The target is a GNAT superfamily N-acetyltransferase from Paenibacillus, and the binder is a nanobody (VHH).

Target sequence: MNKTERRSLIASLERLAVHTWPALTAHPYADWLVRVSEGTTKRANSVWTSTYGTIPNNPAWLEEVRNSYRRQDLPLIIQISEASPDGLDPMLEGLSFVKEGESTVMIADIEQMMELTSPAKELPLQYTVQDEHDRIWLTDFLEAEDYGAHTYDFYNRVLAGIQSPKGFVSMHRDQRTAALGTSVIQGDWAALLNVVVHPSMRRQGLGRSLLHQLARWSLDQGAVRMYLQVVESNTAAVRLYQSAGFRPLYKYHYRREILA

Starting nanobody: QVQLVESGGGMVQPGGSLRLSCAASGFTFSNSEMSWVRRAPGKGPEWVSTISYSGGVTSYADSVKGRFTISRDNAKNTLYLQMNSLKPEDTALYYCARIGSKGDQAFEPHWGQGTQVTVSS

The site spans the target's strand residues Val98 to Glu100 and Arg256, the segment from Gly39 to Lys42, and loops around Tyr147, Ser233 and Ile258. The nanobody meets it with all three CDR loops and part of its framework. Residues are numbered sequentially along each chain, not by an antibody scheme. All structures and outcomes here are computed predictions, untested by experiment.

## Mutant 1: F107V

Phe107, in the nanobody's CDR3, hydrogen bonds through its backbone to the target's Arg256. Replacing it with valine is expected to enhance affinity, and this mutant becomes the current lead. Val107 makes the same backbone bond, so the contacts do not explain the gain.

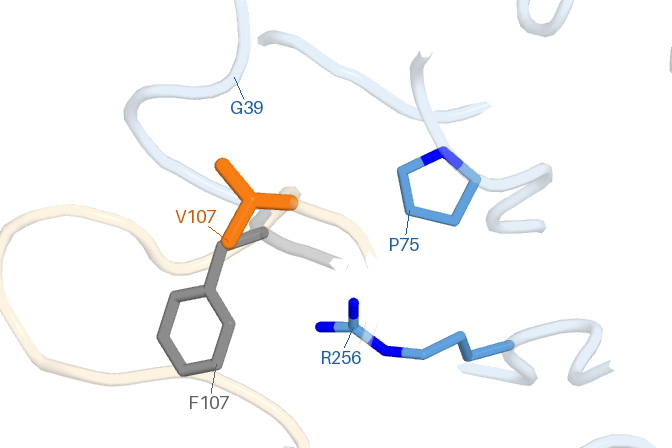
F107V, with the old side chain in gray, the new one in orange, and target residues Gly39, Pro75 and Arg256 in blue. The close-ups each come from a single predicted structure, whose polar contacts are dashed; the text goes by what most predictions agree on, which may be fewer bonds.

## Mutant 2: S52Q

Ser52 in CDR2, which only grazes the target's Ser233, becomes glutamine. The replacement is predicted to be beneficial and joins F107V in the current lead.

Gln52 hydrogen bonds to the target backbone at Glu102 and Ser233, bonds to the Ser233 side chain, and rests against that residue. Nearby, the nanobody's Ser59 gains packing with target Lys99, and its Ile99 with target Glu100. The longer side chain probably carries its amide across a gap that serine cannot span, linking two target loops.

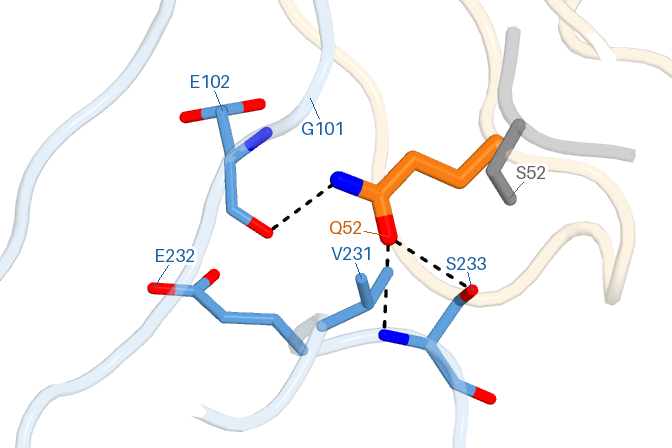
S52Q beside target residues Gly101, Glu102 and Val231 to Ser233.

## Mutant 3: D104L

In the current lead, Asp104 of CDR3 lies against the target's Thr41 and forms backbone-to-backbone hydrogen bonds with Thr41 and Lys42. Leucine in its place is expected to reduce affinity sharply, so the lead is unchanged.

Leu104 touches the target's Tyr147 instead, and both bonds are gone. Although those bonds belong to the main chain, the side chain may decide whether the loop sits where it can make them.

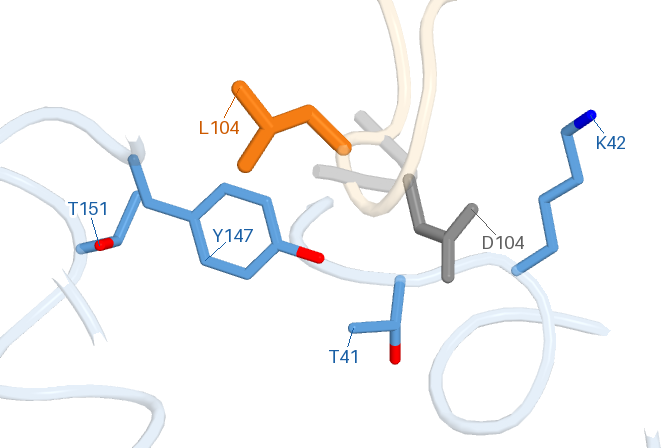
D104L with target residues Thr41, Lys42, Tyr147 and Thr151.

## Mutant 4: D104W

The same Asp104, paired with the target backbone at Thr41 and Lys42, is changed to tryptophan. This is predicted to be strongly deleterious and is not kept.

Trp104 retains the backbone bond to Lys42, loses Thr41, and lies against the target's Gln229, Val230 and Val231. The large ring finds new surface to cover, but that apparently does not make up for the lost aspartate and its hold on Thr41.

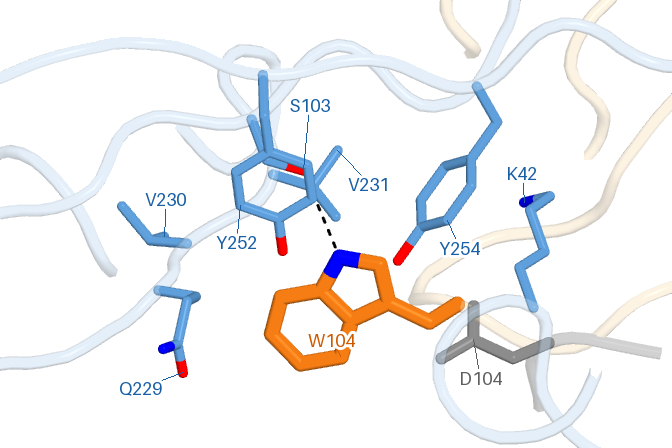
D104W among target residues including Lys42, Gln229, Val230 and Val231.

## Mutant 5: D104S

Serine, which is small and polar, now replaces Asp104 next to the target's Thr41 and Lys42. A large reduction in affinity is expected, and aspartate stays.

Ser104 has only marginal contact with Thr41 and makes neither backbone bond. Excess bulk therefore cannot account for every loss at this position. The charge or shape of the carboxylate is likely to matter.

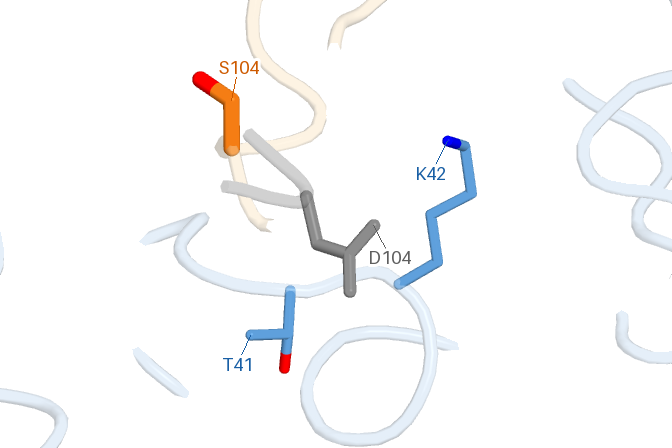
D104S next to target residues Thr41 and Lys42.

## Mutant 6: D104P

Proline takes the place of Asp104, restricting the stretch of CDR3 backbone that pairs with the target's Thr41 and Lys42. The mutant is predicted to be highly deleterious and is set aside.

Pro104 keeps the backbone bond to Thr41 and packs against target Thr40, Tyr147 and Tyr155, while the nanobody's Gln105 gains a hydrogen bond to target His150. The bond to Lys42 is lost. Leucine, tryptophan, serine and proline all remove a negative charge and disturb the backbone pairing, and either effect could underlie their shared result.

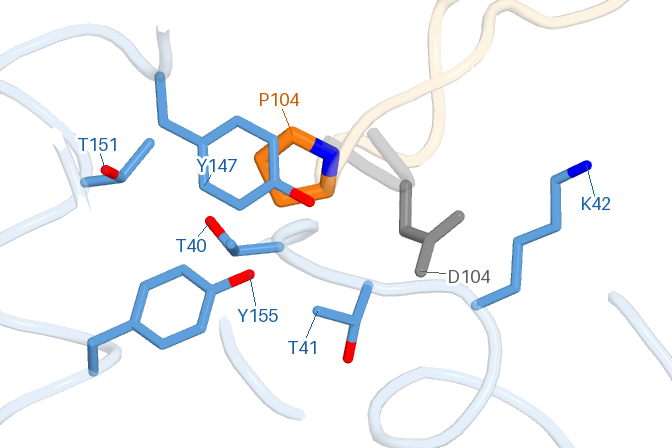
D104P with target residues Thr40 to Lys42, Tyr147, Thr151 and Tyr155.

## Mutant 7: G103Q

Gly103 in CDR3 makes only glancing contact with the target's Tyr147. Glutamine here is expected to enhance affinity, and the current lead now carries F107V, S52Q and G103Q.

Gln103 settles against target Tyr147 and Thr151, and the nanobody's framework residue Arg39 gains a hydrogen bond to the backbone of target Ala260. A side chain where there was none plausibly fills unused space at the interface, though the new framework bond may also contribute.

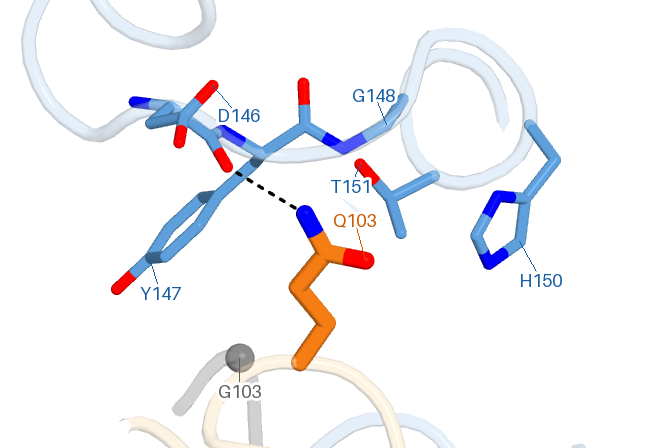
G103Q facing target residues Asp146 to Gly148, His150 and Thr151.

## Mutant 8: S59R

Ser59 of CDR2 rests on the target's Lys99 and is exchanged for arginine. The predicted effect is strongly deleterious, so the lead keeps serine.

Arg59 forms a salt bridge with target Glu102 and packs against both it and Lys99, which brings two positive charges close together. In the framework, Val37 and Pro45 lose their packing with target Ile258, and Trp47 with target Glu93. Repulsion from Lys99 and the loosened framework contacts probably outweigh the salt bridge.

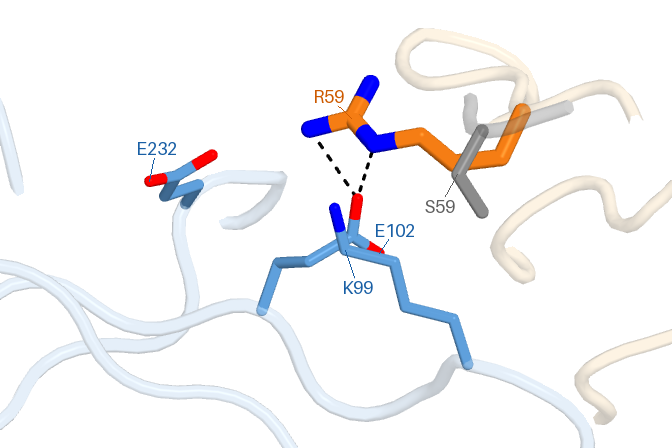
S59R near target residues Lys99, Glu102 and Glu232.

## Mutant 9: S54Q

Ser54 in CDR2 hydrogen bonds to the target's Ser233 through both its backbone and its hydroxyl. Changing it to glutamine is predicted to be neutral, and the replacement is not carried forward.

Gln54 merely brushes target Ser233 and Thr235, while the nanobody's Gln52 picks up a hydrogen bond to the Ser233 side chain. That bond may compensate for the lost ones, or the bonds made by Ser54 may be worth little to begin with.

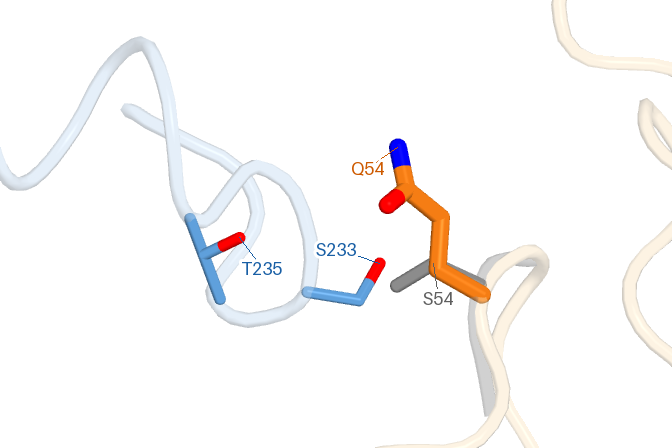
S54Q alongside target residues Ser233 and Thr235.

## Mutant 10: E108I

Isoleucine replaces Glu108, a CDR3 residue that sits against the target's Pro75. This is expected to reduce affinity, and the lead stays as it is.

Ile108 contacts both Leu74 and Pro75 of the target, but the bond from the nanobody's Arg39 to target Ala260 disappears. A hydrophobic side chain looks well matched to these neighbours, so the cost may lie in the lost bond or in removing the charge.

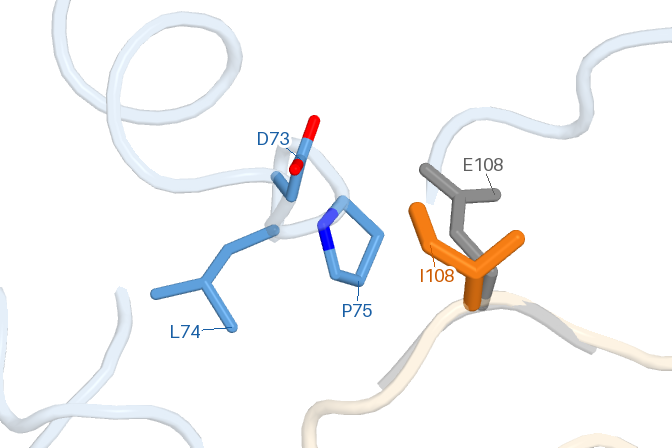
E108I with target residues Asp73, Leu74 and Pro75.

## Mutant 11: T50V

Thr50 in CDR2 hydrogen bonds to the backbone of the target's Lys99 and packs against Lys99 and Glu100. Valine has nearly the same shape, with a methyl in place of the hydroxyl. The replacement is expected to reduce affinity greatly and is dropped.

Val50 loses the bond and scarcely reaches Lys99. New interactions appear elsewhere: hydrogen bonds from nanobody Ser59 to target Glu102 and from nanobody Gln103 to target Thr151, and a salt bridge from nanobody Lys102 to target Glu145. That these do not rescue so conservative a change suggests that the hydroxyl is important.

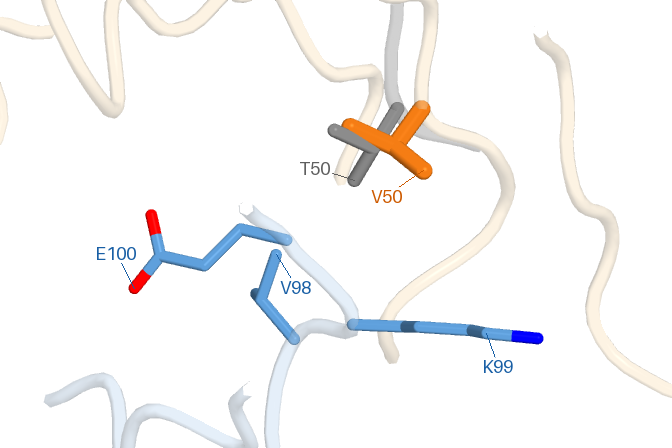
T50V opposite target residues Val98, Lys99 and Glu100.

## Mutant 12: T50P

Thr50, with its bond to the target's Lys99 backbone, is next replaced by proline. The prediction is again strongly deleterious, and threonine is retained.

Pro50 has only faint contact with target Val98 and Lys99. The nanobody's Glu33 loses its packing with target Glu100 and its bond to Gly101, and framework Pro45 loses its bond to target Ser96. Besides lacking a hydroxyl, proline probably distorts the strand that carries it, which would spread the damage.

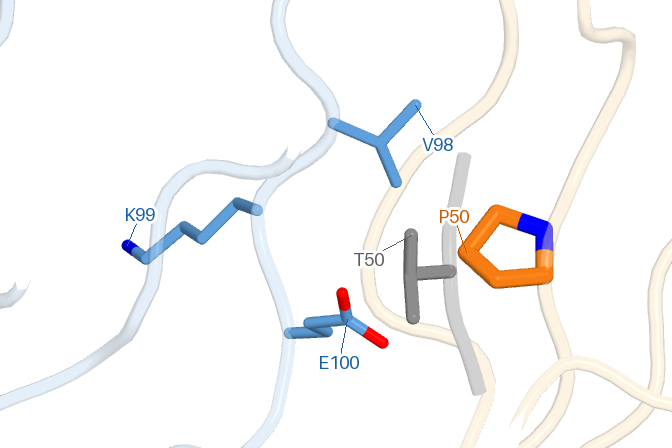
T50P with the target strand from Val98 to Glu100.

## Mutant 13: P109T

Pro109, near the end of CDR3, makes only light contact with the target's Arg256. With threonine there, affinity is expected to fall steeply, so the lead keeps proline.

Thr109 touches Arg256 just as lightly, but the nanobody shifts on the target. Its Arg39 loses the bond to target Ala260, its Thr50 the packing with Glu100, and its Ser54 a backbone bond to Ser233. Proline likely acts indirectly, by holding CDR3 in a shape that suits the rest of the interface.

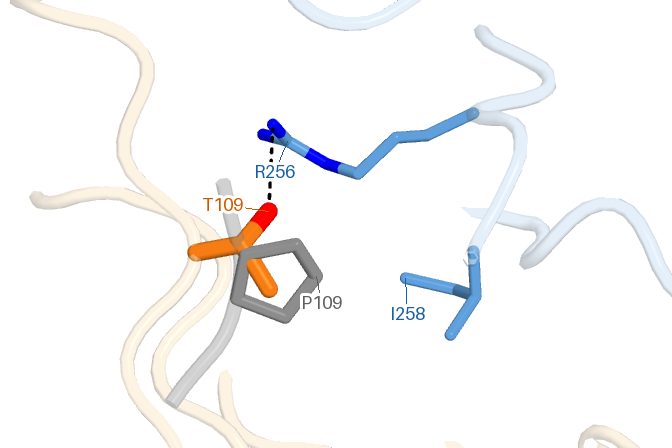
P109T near target residues Arg256 and Ile258.

## Mutant 14: Y53Q

Tyr53 in CDR2, which just skims the target's Val231 and Ser233, becomes glutamine. This is predicted to be severely deleterious and is not adopted.

The mutant cannot be placed on the target with confidence, so there are no new contacts to interpret. The sparse contacts of tyrosine do not explain so large an effect, although its ring might support the shape of the nanobody's own loops.

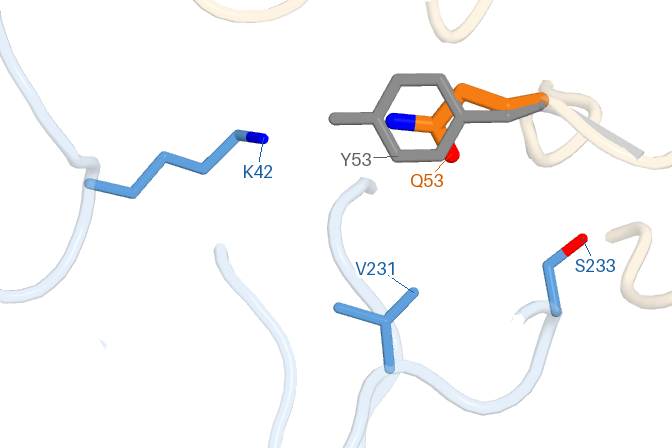
Y53Q laid onto the current lead's pose, with target residues Lys42, Val231 and Ser233.

## Mutant 15: T50H

Histidine replaces Thr50, which bonds to the target's Lys99 backbone and lies against Lys99 and Glu100. Reduced affinity is expected, though less severely than with valine or proline, and the lead is unchanged.

His50 packs along target Val98, Lys99 and Glu100 without making the backbone bond. The nanobody's Gln52 gains bonds to target Glu102 and Ser233, and its Gln105 meets target Thr41, while its Glu33, Pro45 and Ser54 give up contacts. All three replacements of Thr50 lose the same hydrogen bond, and histidine may soften the loss by staying in contact with the strand.

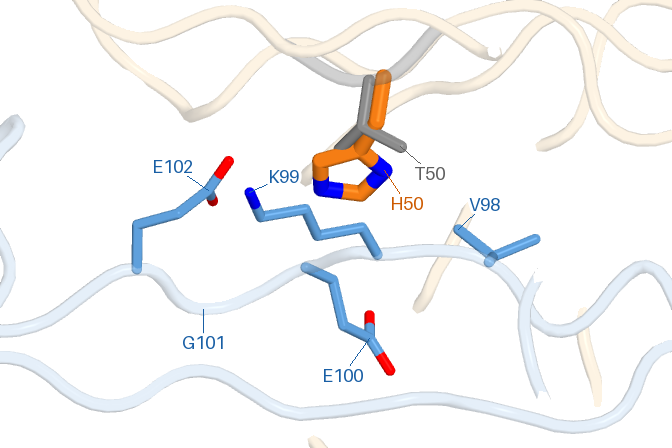
T50H along target residues Val98 to Glu102.

## Mutant 16: E33N

Glu33 in CDR1 forms a salt bridge with the target's Lys42, hydrogen bonds to the Gly101 backbone, and lies against the similarly charged Glu100. Asparagine, shorter and uncharged, is predicted to be strongly deleterious here, and glutamate stays.

No reliable arrangement of the complex emerges for this mutant. The salt bridge and backbone bond are presumably worth much more than any relief from repulsion by Glu100.

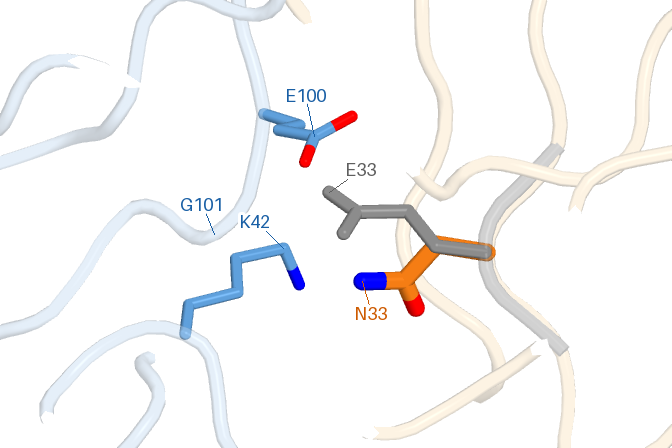
E33N superimposed on the current lead's pose, with target residues Lys42, Glu100 and Gly101.

## Mutant 17: Q105Y

Gln105 in CDR3 packs against and hydrogen bonds to the target's Lys42, while its backbone bonds to Arg256. A tyrosine replacement is expected to reduce affinity and is left out of the lead.

Tyr105 keeps the Arg256 bond but trades Lys42 for packing with target Thr40 and Thr151 and a hydrogen bond to His150. The nanobody's Arg39 also loses its bond to target Ala260. The new contacts seem not to repay these losses.

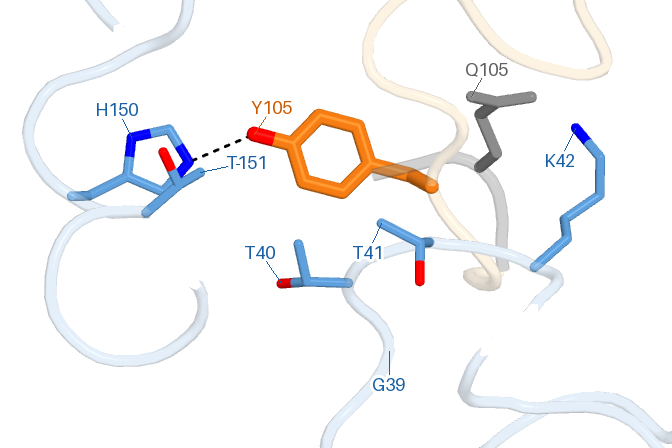
Q105Y among target residues Gly39 to Lys42, His150 and Thr151.

## The best design and what the target favors

The best design overall is mutant 7, which combines F107V, S52Q and G103Q. Together these are expected to enhance affinity greatly over the starting nanobody, and the interface is predicted with confidence.

Final nanobody: QVQLVESGGGMVQPGGSLRLSCAASGFTFSNSEMSWVRRAPGKGPEWVSTIQYSGGVTSYADSVKGRFTISRDNAKNTLYLQMNSLKPEDTALYYCARIGSKQDQAVEPHWGQGTQVTVSS

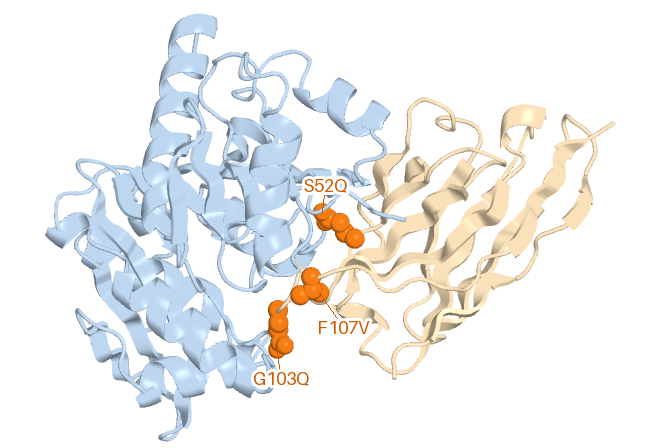
The whole final complex, with the target in pale blue, the nanobody in pale orange, and side chains that differ from the start as orange spheres.

In CDR1 and CDR2, the predictions favor polar side chains that reach the target's backbone. These are glutamate at 33 for Gly101 and the salt bridge to Lys42, threonine at 50 for Lys99, and glutamine at 52 for Glu102 and Ser233. Position 54 tolerates either serine or glutamine.

In CDR3, they favor glutamine at 103 against target Tyr147 and Thr151, glutamine at 105 against Lys42, valine over phenylalanine at 107, and glutamate over isoleucine at 108. Aspartate is preferred at 104 over every alternative tried, although its role is uncertain, since in the final design it bonds to target His150 rather than to Thr41 and Lys42. The framework adds a largely hydrophobic surface, not varied here, with Val37, Pro45 and Trp111 on target Ile258, and Trp47 on target Glu93, Val98 and Lys99.

The predictions argue against placing a long, positively charged side chain at 59 beside the target's Lys99, and against trading established hydrogen bonds for extra packing. They also favor keeping the nanobody's Tyr53 and Pro109, which hardly touch the target but may hold the binding loops in shape.